The target is the bacterial nitrogen fixation protein NifT.

Target sequence: MANIIISQAADGGLTFYMPKKDLEEKVQSLEYTQAEKWGGELKLASGQSYYIDPIIKPQLPKSLRARRMD

Starting nanobody, numbered sequentially rather than by an antibody scheme: ELQLVESGGGLVQAGGSLTVSCAASGRTSSIYRMGWSRQAPGKERELVAGIWPNGLTHYADTVKGRFTISRDNAKNTLYLQMNSLKPEDTAMYYCAARVYDRGGYPVRYWGQGTQVTVSG

Modelled complex:
């Protein structure tokens, strides 16, 4: 499990930030984007994926726990 | 153009406290987060702390509980309060700001740094 922060960019997309690595990337896709179900598989532009247990869509920026998928 | 200017560095005894500041000027409304990083001689730069406009913060494990990041939005000034300082905290401390470019990619601006030296 990793601590990450998800932010909303000016273009409406999402930004992924992992503080421990000072790693900041654009999110390519998120599996669930509905108000009542948000999260699931998060794919980064680099090709790396993470999983966020689905939740009600939070206000961003939000600190979250994510599992690296591979 | 966005400019960041750090100040407040100096020499302090181990166990002491020091506050460093970062004044932002120019296109400050485009900043979506700010932070502090540090670099000791012969080492890679490391993240120290970050803060988002909604007040969300993050700290490196090595400084958690000892350092506090804050921002005065009216003054466009970022602060780092450093308590219980150790010789290992000796480094050049850099202010950073993140903005989004036209494609939505994060871009980082750096200040010139302020030296903090902890003796003892």
């Amino acid at each position: 499990m990793a601590n990450i922060i998800i932010s909303q960019a000016a273009d409406g997309g999402l930004t992924f930030y992992m503080p421990k690595k000072d790693l900041e990337e654009k999110v390519q896709s998120l599996e669930y984007t509905q108000a009542e179900k948000w999260g699931g598989e998060l794919k980064l532009a680099s090709g790396q994926s993470y999983y966020i247990d689905p939740i009600i869509k939070p206000q961003l920026p939000k600190s979250l726990r994510a599992r690296r998928m591979d | 153009e966005l400019q960041l200017v750090e100040s407040g560095g100096g020499l302090v005894q181990a166990g002491g406290s020091l506050t460093v500041s970062c004044a932002a000027s120019g296109r400050t409304s485009s900043i979506y987060r700010m932070g502090w990083s540090r670099q000791a001689p012969g080492k890679e730069r490391e993240l120290v702390a970050g803060i988002w406009p909604n007040g969300l913060t993050h700290y490196a494990d090595t400084v958690k509980g000892r350092f506090t990041i804050s921002r005065d939005n009216a003054k466009n000034t970022l602060y780092l309060q450093m308590n219980s300082l150790k010789p290992e905290d000796t480094a050049m401390y850099y202010c950073a700001a993140r903005v989004y470019d036209r494609g939505g990619y994060p871009v980082r601006y750096w200040g010139q740094g302020t030296q903090v030296t902890v003796s003892g």

All structures, and every verdict on whether a mutation strengthens, weakens or preserves binding, are computed rather than measured.

The first candidate changes the binder's Trp52 to Tyr in CDR2, and the modelled interface improves greatly. Tryptophan lies against the target's Ile5, Tyr17 and Pro61, while tyrosine keeps only Ile5 and Pro61. Two binder neighbours gain contacts, however: Leu56 reaches target Lys62, and His58 reaches target Ile5. The smaller ring may let the rest of CDR2 settle more closely against this largely nonpolar patch. This candidate becomes the parent, the design on which further mutations are made.

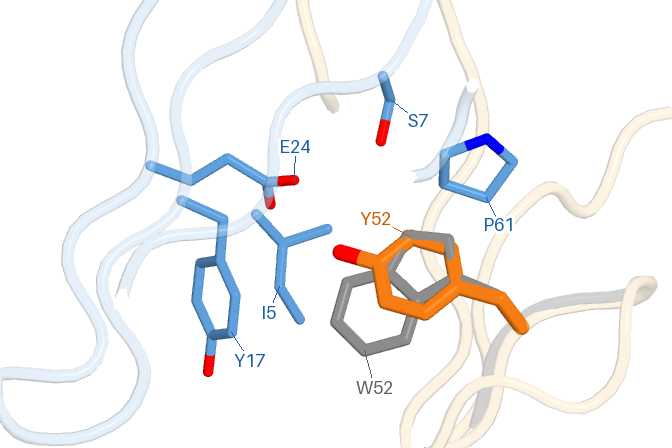
Trp52 to Tyr, with the old side chain in gray, the new one in orange, and target Ile5, Ser7, Tyr17, Glu24 and Pro61 in blue. Dashes in these pictures mark polar contacts in a single prediction; some don't hold up in repeat predictions, and the text doesn't count them.

Mutating Tyr100 to His in CDR3 is expected to help. Both rings rest against target Ala9 and hydrogen bond to target Thr15, so the position's own contacts do not explain the gain. The difference appears further along the loop, where binder Pro106 now meets the target's Thr15, Glu25 and Lys26. A more compact residue that can still make the hydrogen bond may allow CDR3 to lie closer to the target's strands. His100 is carried forward.

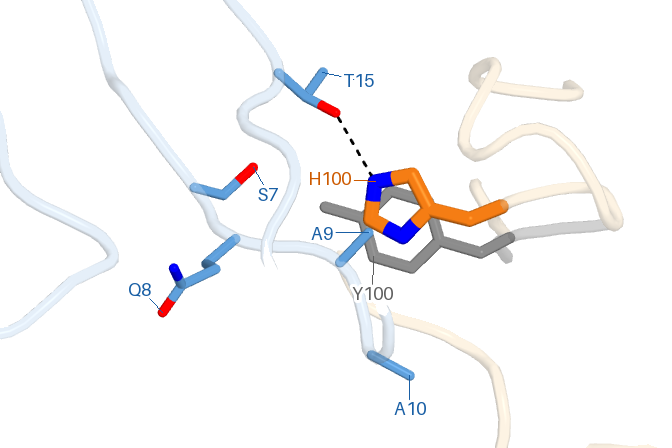
Tyr100 to His, shown with target Ser7, Gln8, Ala9, Ala10 and Thr15.

With Leu56 changed to Tyr in CDR2, the candidate is far less likely to bind, by the model. Leucine touches the target's Ile5, Pro61 and Lys62, and tyrosine retains only the first two. Binder Asn54 also loses its hydrogen bond to the backbone of target Pro61, which suggests that the bulky ring shifts this part of the loop. The parent keeps Leu56.

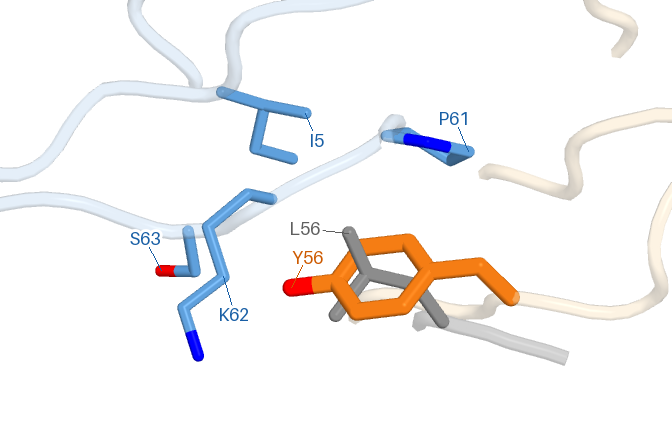
Leu56 to Tyr, beside target Ile5, Pro61, Lys62 and Ser63.

In CDR1, Arg33 to Phe is predicted to be very harmful. Arginine lies along target Tyr17 and forms a salt bridge with target Glu24, whereas the uncharged phenylalanine finds no stable partner. Binder Tyr32 stops packing against Glu24, and binder Pro106 loses target Glu25 and Lys26. New contacts from the binder's Tyr32, Arg98 and Arg108 to the target's Ser7, Tyr17 and Glu24, respectively, evidently do not compensate. The mutation is dropped.

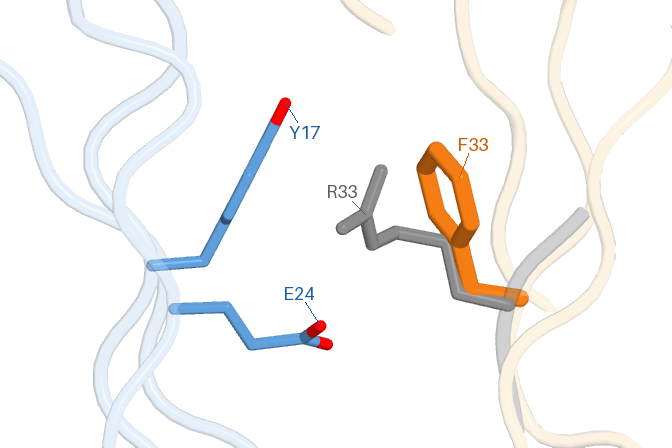
Arg33 to Phe, with target Tyr17 and Glu24.

The next candidate takes Leu56 to Pro in CDR2, and the modelled interface deteriorates sharply. Proline still meets target Ile5 and Pro61 but no longer Lys62. Binder Asn54 loses both its hydrogen bond and its packing with Pro61, and binder Pro106 parts from target Thr15. Proline's constrained backbone probably reshapes the loop. Both replacements at position 56 cost the same Asn54 hydrogen bond, so the leucine, which stays, may help to position that neighbour.

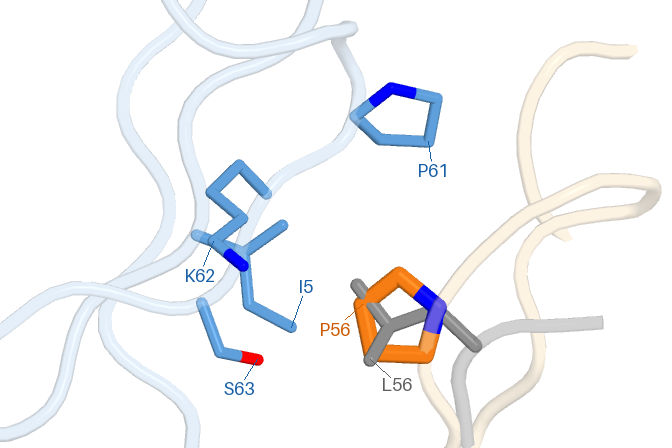
Leu56 to Pro, alongside target Ile5, Pro61, Lys62 and Ser63.

Changing Tyr32 to His in CDR1 is expected to hurt. Histidine preserves the hydrogen bond to target Glu24 but gives up tyrosine's close contact with target Thr15 and Glu24, and binder Pro106 loses Thr15 as well. The larger ring seems to contribute useful surface in addition to its hydroxyl. Tyr32 is retained.

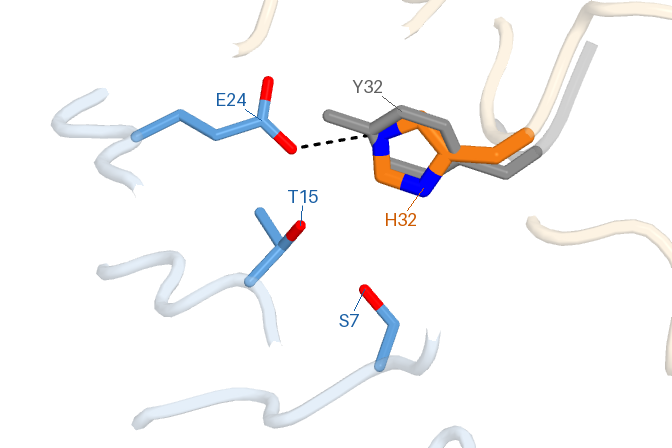
Tyr32 to His, shown with target Ser7, Thr15 and Glu24.

The candidate carrying Arg98 to Ala in CDR3 is expected to be a stronger binder. In the parent, this arginine presses against target Glu24 and forms a salt bridge with it. Alanine hardly reaches that glutamate, and binder Tyr32 also stops packing against it. In exchange, binder Arg108 gains a salt bridge to Glu24. One reading is that the binder had more arginines around this acidic spot than it could use, and that removing one makes room for another. Ala98 joins Tyr52 and His100 in the parent.

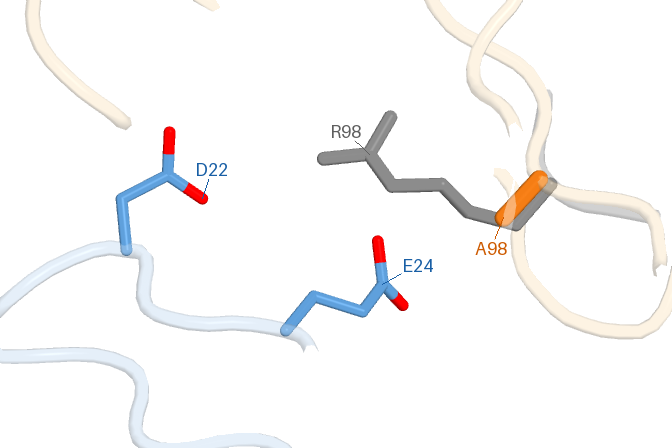
Arg98 to Ala, near target Asp22 and Glu24.

Arg33 to Phe is tried again in CDR1, now on the Ala98 parent, and is expected to hurt badly. The salt bridge to target Glu24 disappears, and the ring only grazes target Tyr17. In the binder's framework, Leu47 trades target Asp22 for Tyr17, while binder Tyr32 loses target Thr15 and binder His58 loses target Ile5. An aromatic ring fails to stand in for this arginine on either parent, and Arg33 stays.

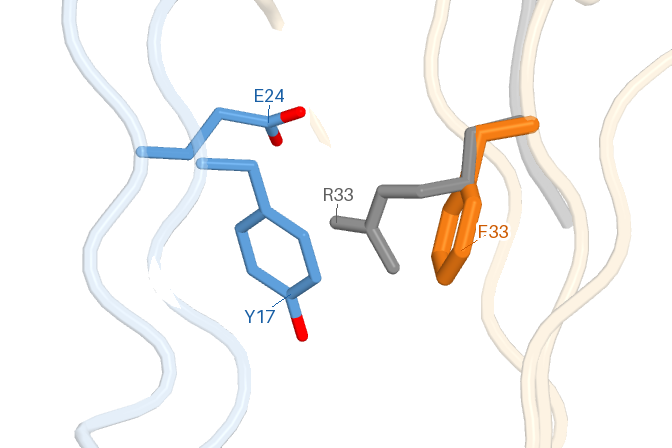
Arg33 to Phe on the Ala98 parent, with target Tyr17 and Glu24.

Tyr105 to Arg, in CDR3, is predicted to be harmless but brings no gain. Arginine lies against target Lys26 as tyrosine does, and no other contact changes. A positive charge beside a lysine carries no evident penalty, perhaps because the charged ends can point apart into solvent. The parent is unchanged.

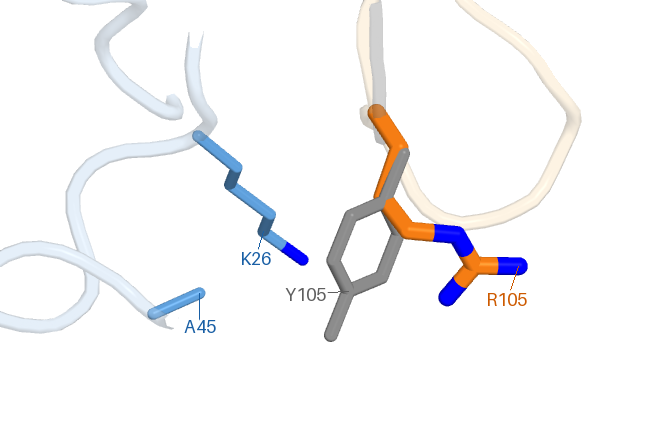
Tyr105 to Arg, beside target Lys26 and Ala45.

Taking Tyr52 to Asn in CDR2 makes the candidate less likely to bind, by the model. The short polar side chain keeps target Pro61 but loses target Ile5, and binder Leu56 comes away from Pro61. A new contact between binder Tyr32 and target Ser7 does not offset this. Together with the tryptophan result, this suggests that a single aromatic ring is large enough to span the patch without crowding it. Tyr52 remains.

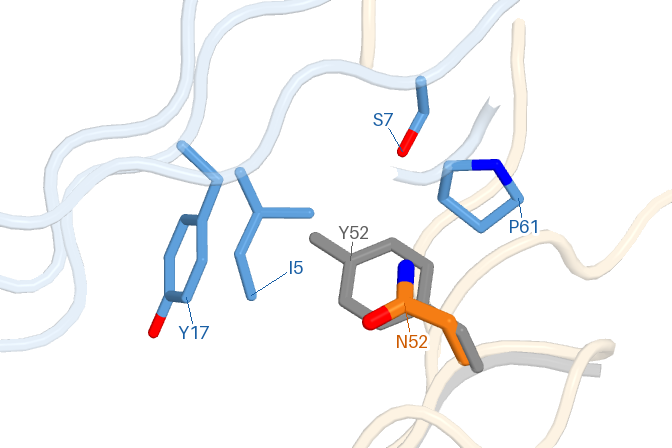
Tyr52 to Asn, among target Ile5, Ser7, Tyr17 and Pro61.

The mutation of Gly103 to Tyr in CDR3 leaves the modelled interface about as good as before. This position hydrogen bonds to target Lys26 through its backbone, and the bond survives the added side chain. The ring makes no target contact of its own, which probably explains the lack of effect. The parent keeps glycine.

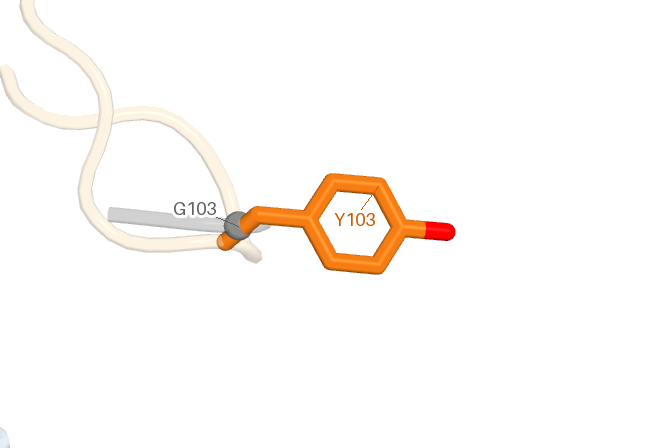
Gly103 to Tyr, with no target residue near enough to be drawn.

With Tyr105 changed to Asn in CDR3, the candidate is about as likely to bind as the parent, by the model. Asparagine makes only glancing contact with target Lys26, where tyrosine rests against it. That packing therefore seems to contribute little. The mutation is not carried forward.

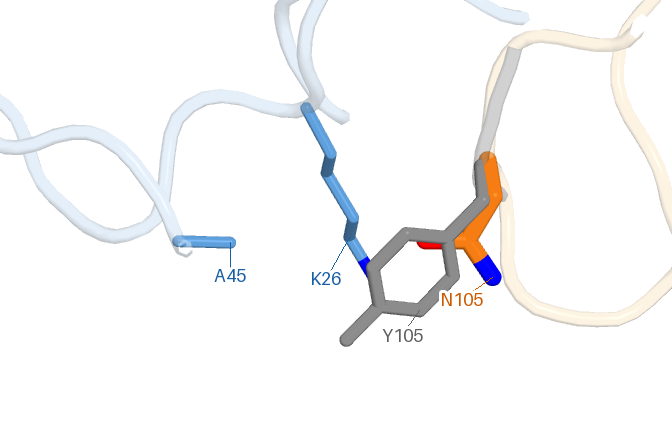
Tyr105 to Asn, shown with target Lys26 and Ala45.

At the same position, Tyr105 to Glu is expected neither to help nor to hurt. Glutamate sits against target Lys26, but no salt bridge appears despite the opposite charges. Aromatic, positive, neutral polar and negative side chains all fare alike here, as would be expected at an exposed edge of the interface. Tyr105 stays in the parent.

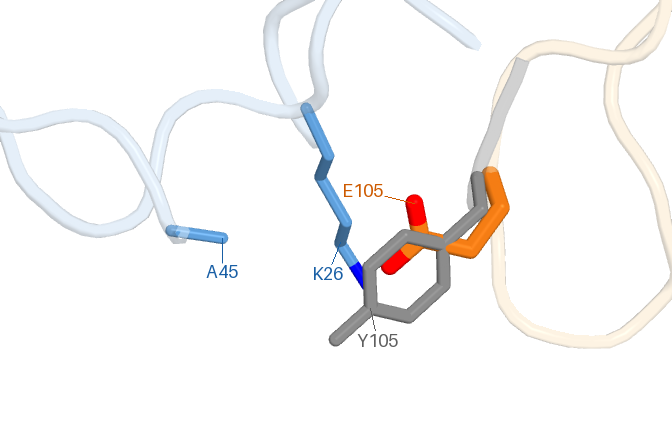
Tyr105 to Glu, near target Lys26 and Ala45.

His58 to Trp, in CDR2, is predicted to be harmful. Histidine touches the target's Ile5, Tyr17 and Pro19, and tryptophan, although larger, holds only the last two. Binder Leu56 also loses target Pro61, while binder Tyr32 picks up target Ser7. As at position 52, the double ring may be too bulky for CDR2 to sit closely. His58 is kept.

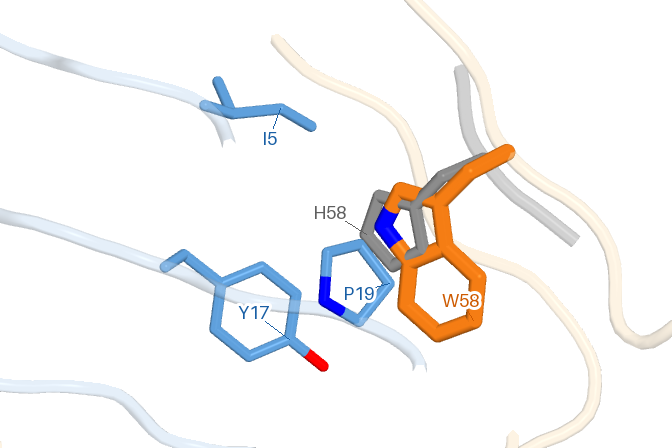
His58 to Trp, alongside target Ile5, Tyr17 and Pro19.

The candidate with Arg108 changed to Gly in CDR3 is expected to be a much weaker binder. Arginine forms salt bridges with both Asp22 and Glu24 of the target, and glycine makes no lasting contact. Binder Tyr32 resumes packing against Glu24, but that supplies no charge. The lost salt bridges are the likeliest cause, though glycine may also loosen the loop. The parent retains Arg108.

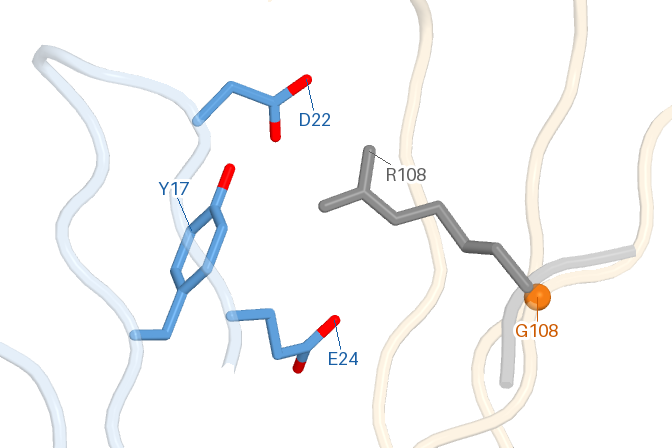
Arg108 to Gly, with target Tyr17, Asp22 and Glu24.

When Arg33 is mutated to Gln in CDR1, the modelled interface deteriorates severely. Glutamine keeps neither the contact with target Tyr17 nor the link to target Glu24, and binder Tyr32 loses target Thr15. A fairly long side chain able to hydrogen bond is apparently not enough without arginine's reach and charge. The mutation is discarded.

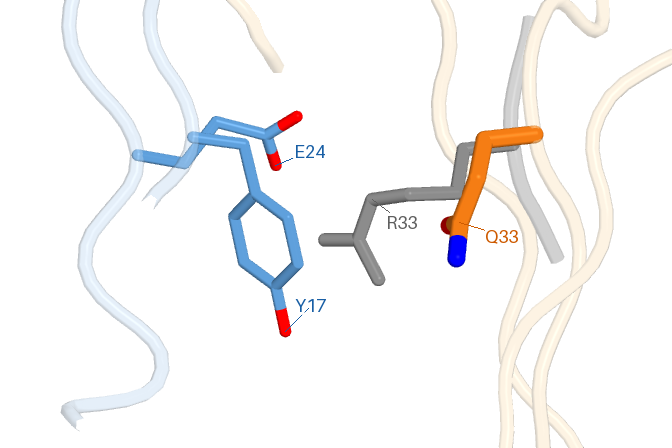
Arg33 to Gln, beside target Tyr17 and Glu24.

Arg33 to Val, at the same CDR1 position, is expected to hurt. Valine loses target Tyr17 and merely brushes target Glu24, with no means of forming a salt bridge. The penalty is smaller than for phenylalanine or glutamine, a difference the contacts do not clearly explain. All three replacements lose the salt bridge and the firm contact with Tyr17, and the parent keeps Arg33.

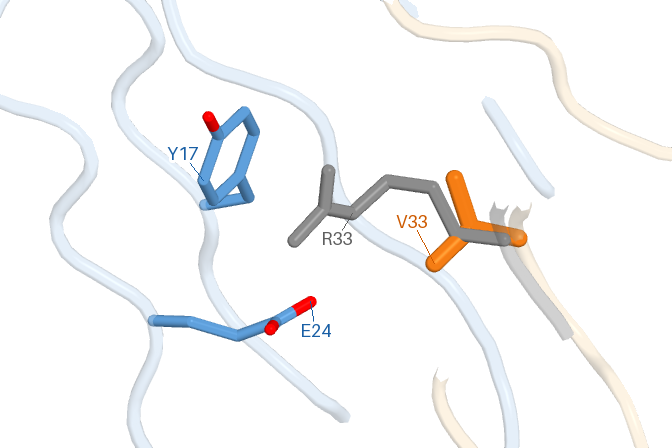
Arg33 to Val, shown with target Tyr17 and Glu24.

The best design of the series combines Trp52 to Tyr, Arg98 to Ala and Tyr100 to His. It is expected to be a far stronger binder than the starting nanobody, and its interface is predicted with confidence.

Final sequence: ELQLVESGGGLVQAGGSLTVSCAASGRTSSIYRMGWSRQAPGKERELVAGIYPNGLTHYADTVKGRFTISRDNAKNTLYLQMNSLKPEDTAMYYCAAAVHDRGGYPVRYWGQGTQVTVSG

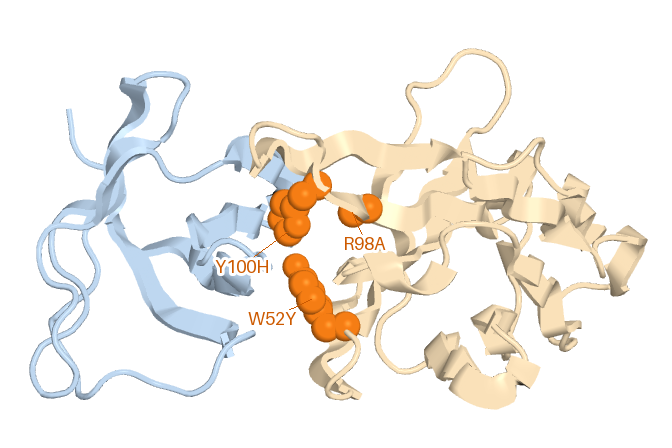
The whole final complex, with the target in pale blue, the binder in pale orange and the side chains that differ from the start as orange spheres.

The predictions favor a binder that meets NifT's acidic Asp22 and Glu24 with well-placed arginines. Binder Arg33 pairs with Glu24 while lying along target Tyr17, and binder Arg108 bridges both acids. Placement appears to matter more than total charge, since alanine is preferred to another arginine at binder position 98. Nearby, the predictions favor tyrosine over histidine at binder position 32, where it covers target Thr15 and hydrogen bonds to Glu24. At position 100 they prefer the smaller histidine, against target Ala9 and Thr15.

On the nonpolar patch around target Ile5 and Pro61, they favor moderately sized CDR2 side chains: Tyr52, Leu56 and His58, with binder Asn54 holding its hydrogen bond to the target backbone. Binder positions 103 and 105 tolerate the mutations tried but gain nothing from them. The changes to avoid, by the model, are uncharged replacements for Arg33 or Arg108, tryptophan at 52 or 58, a short polar residue at 52, and a bulky ring or proline at 56.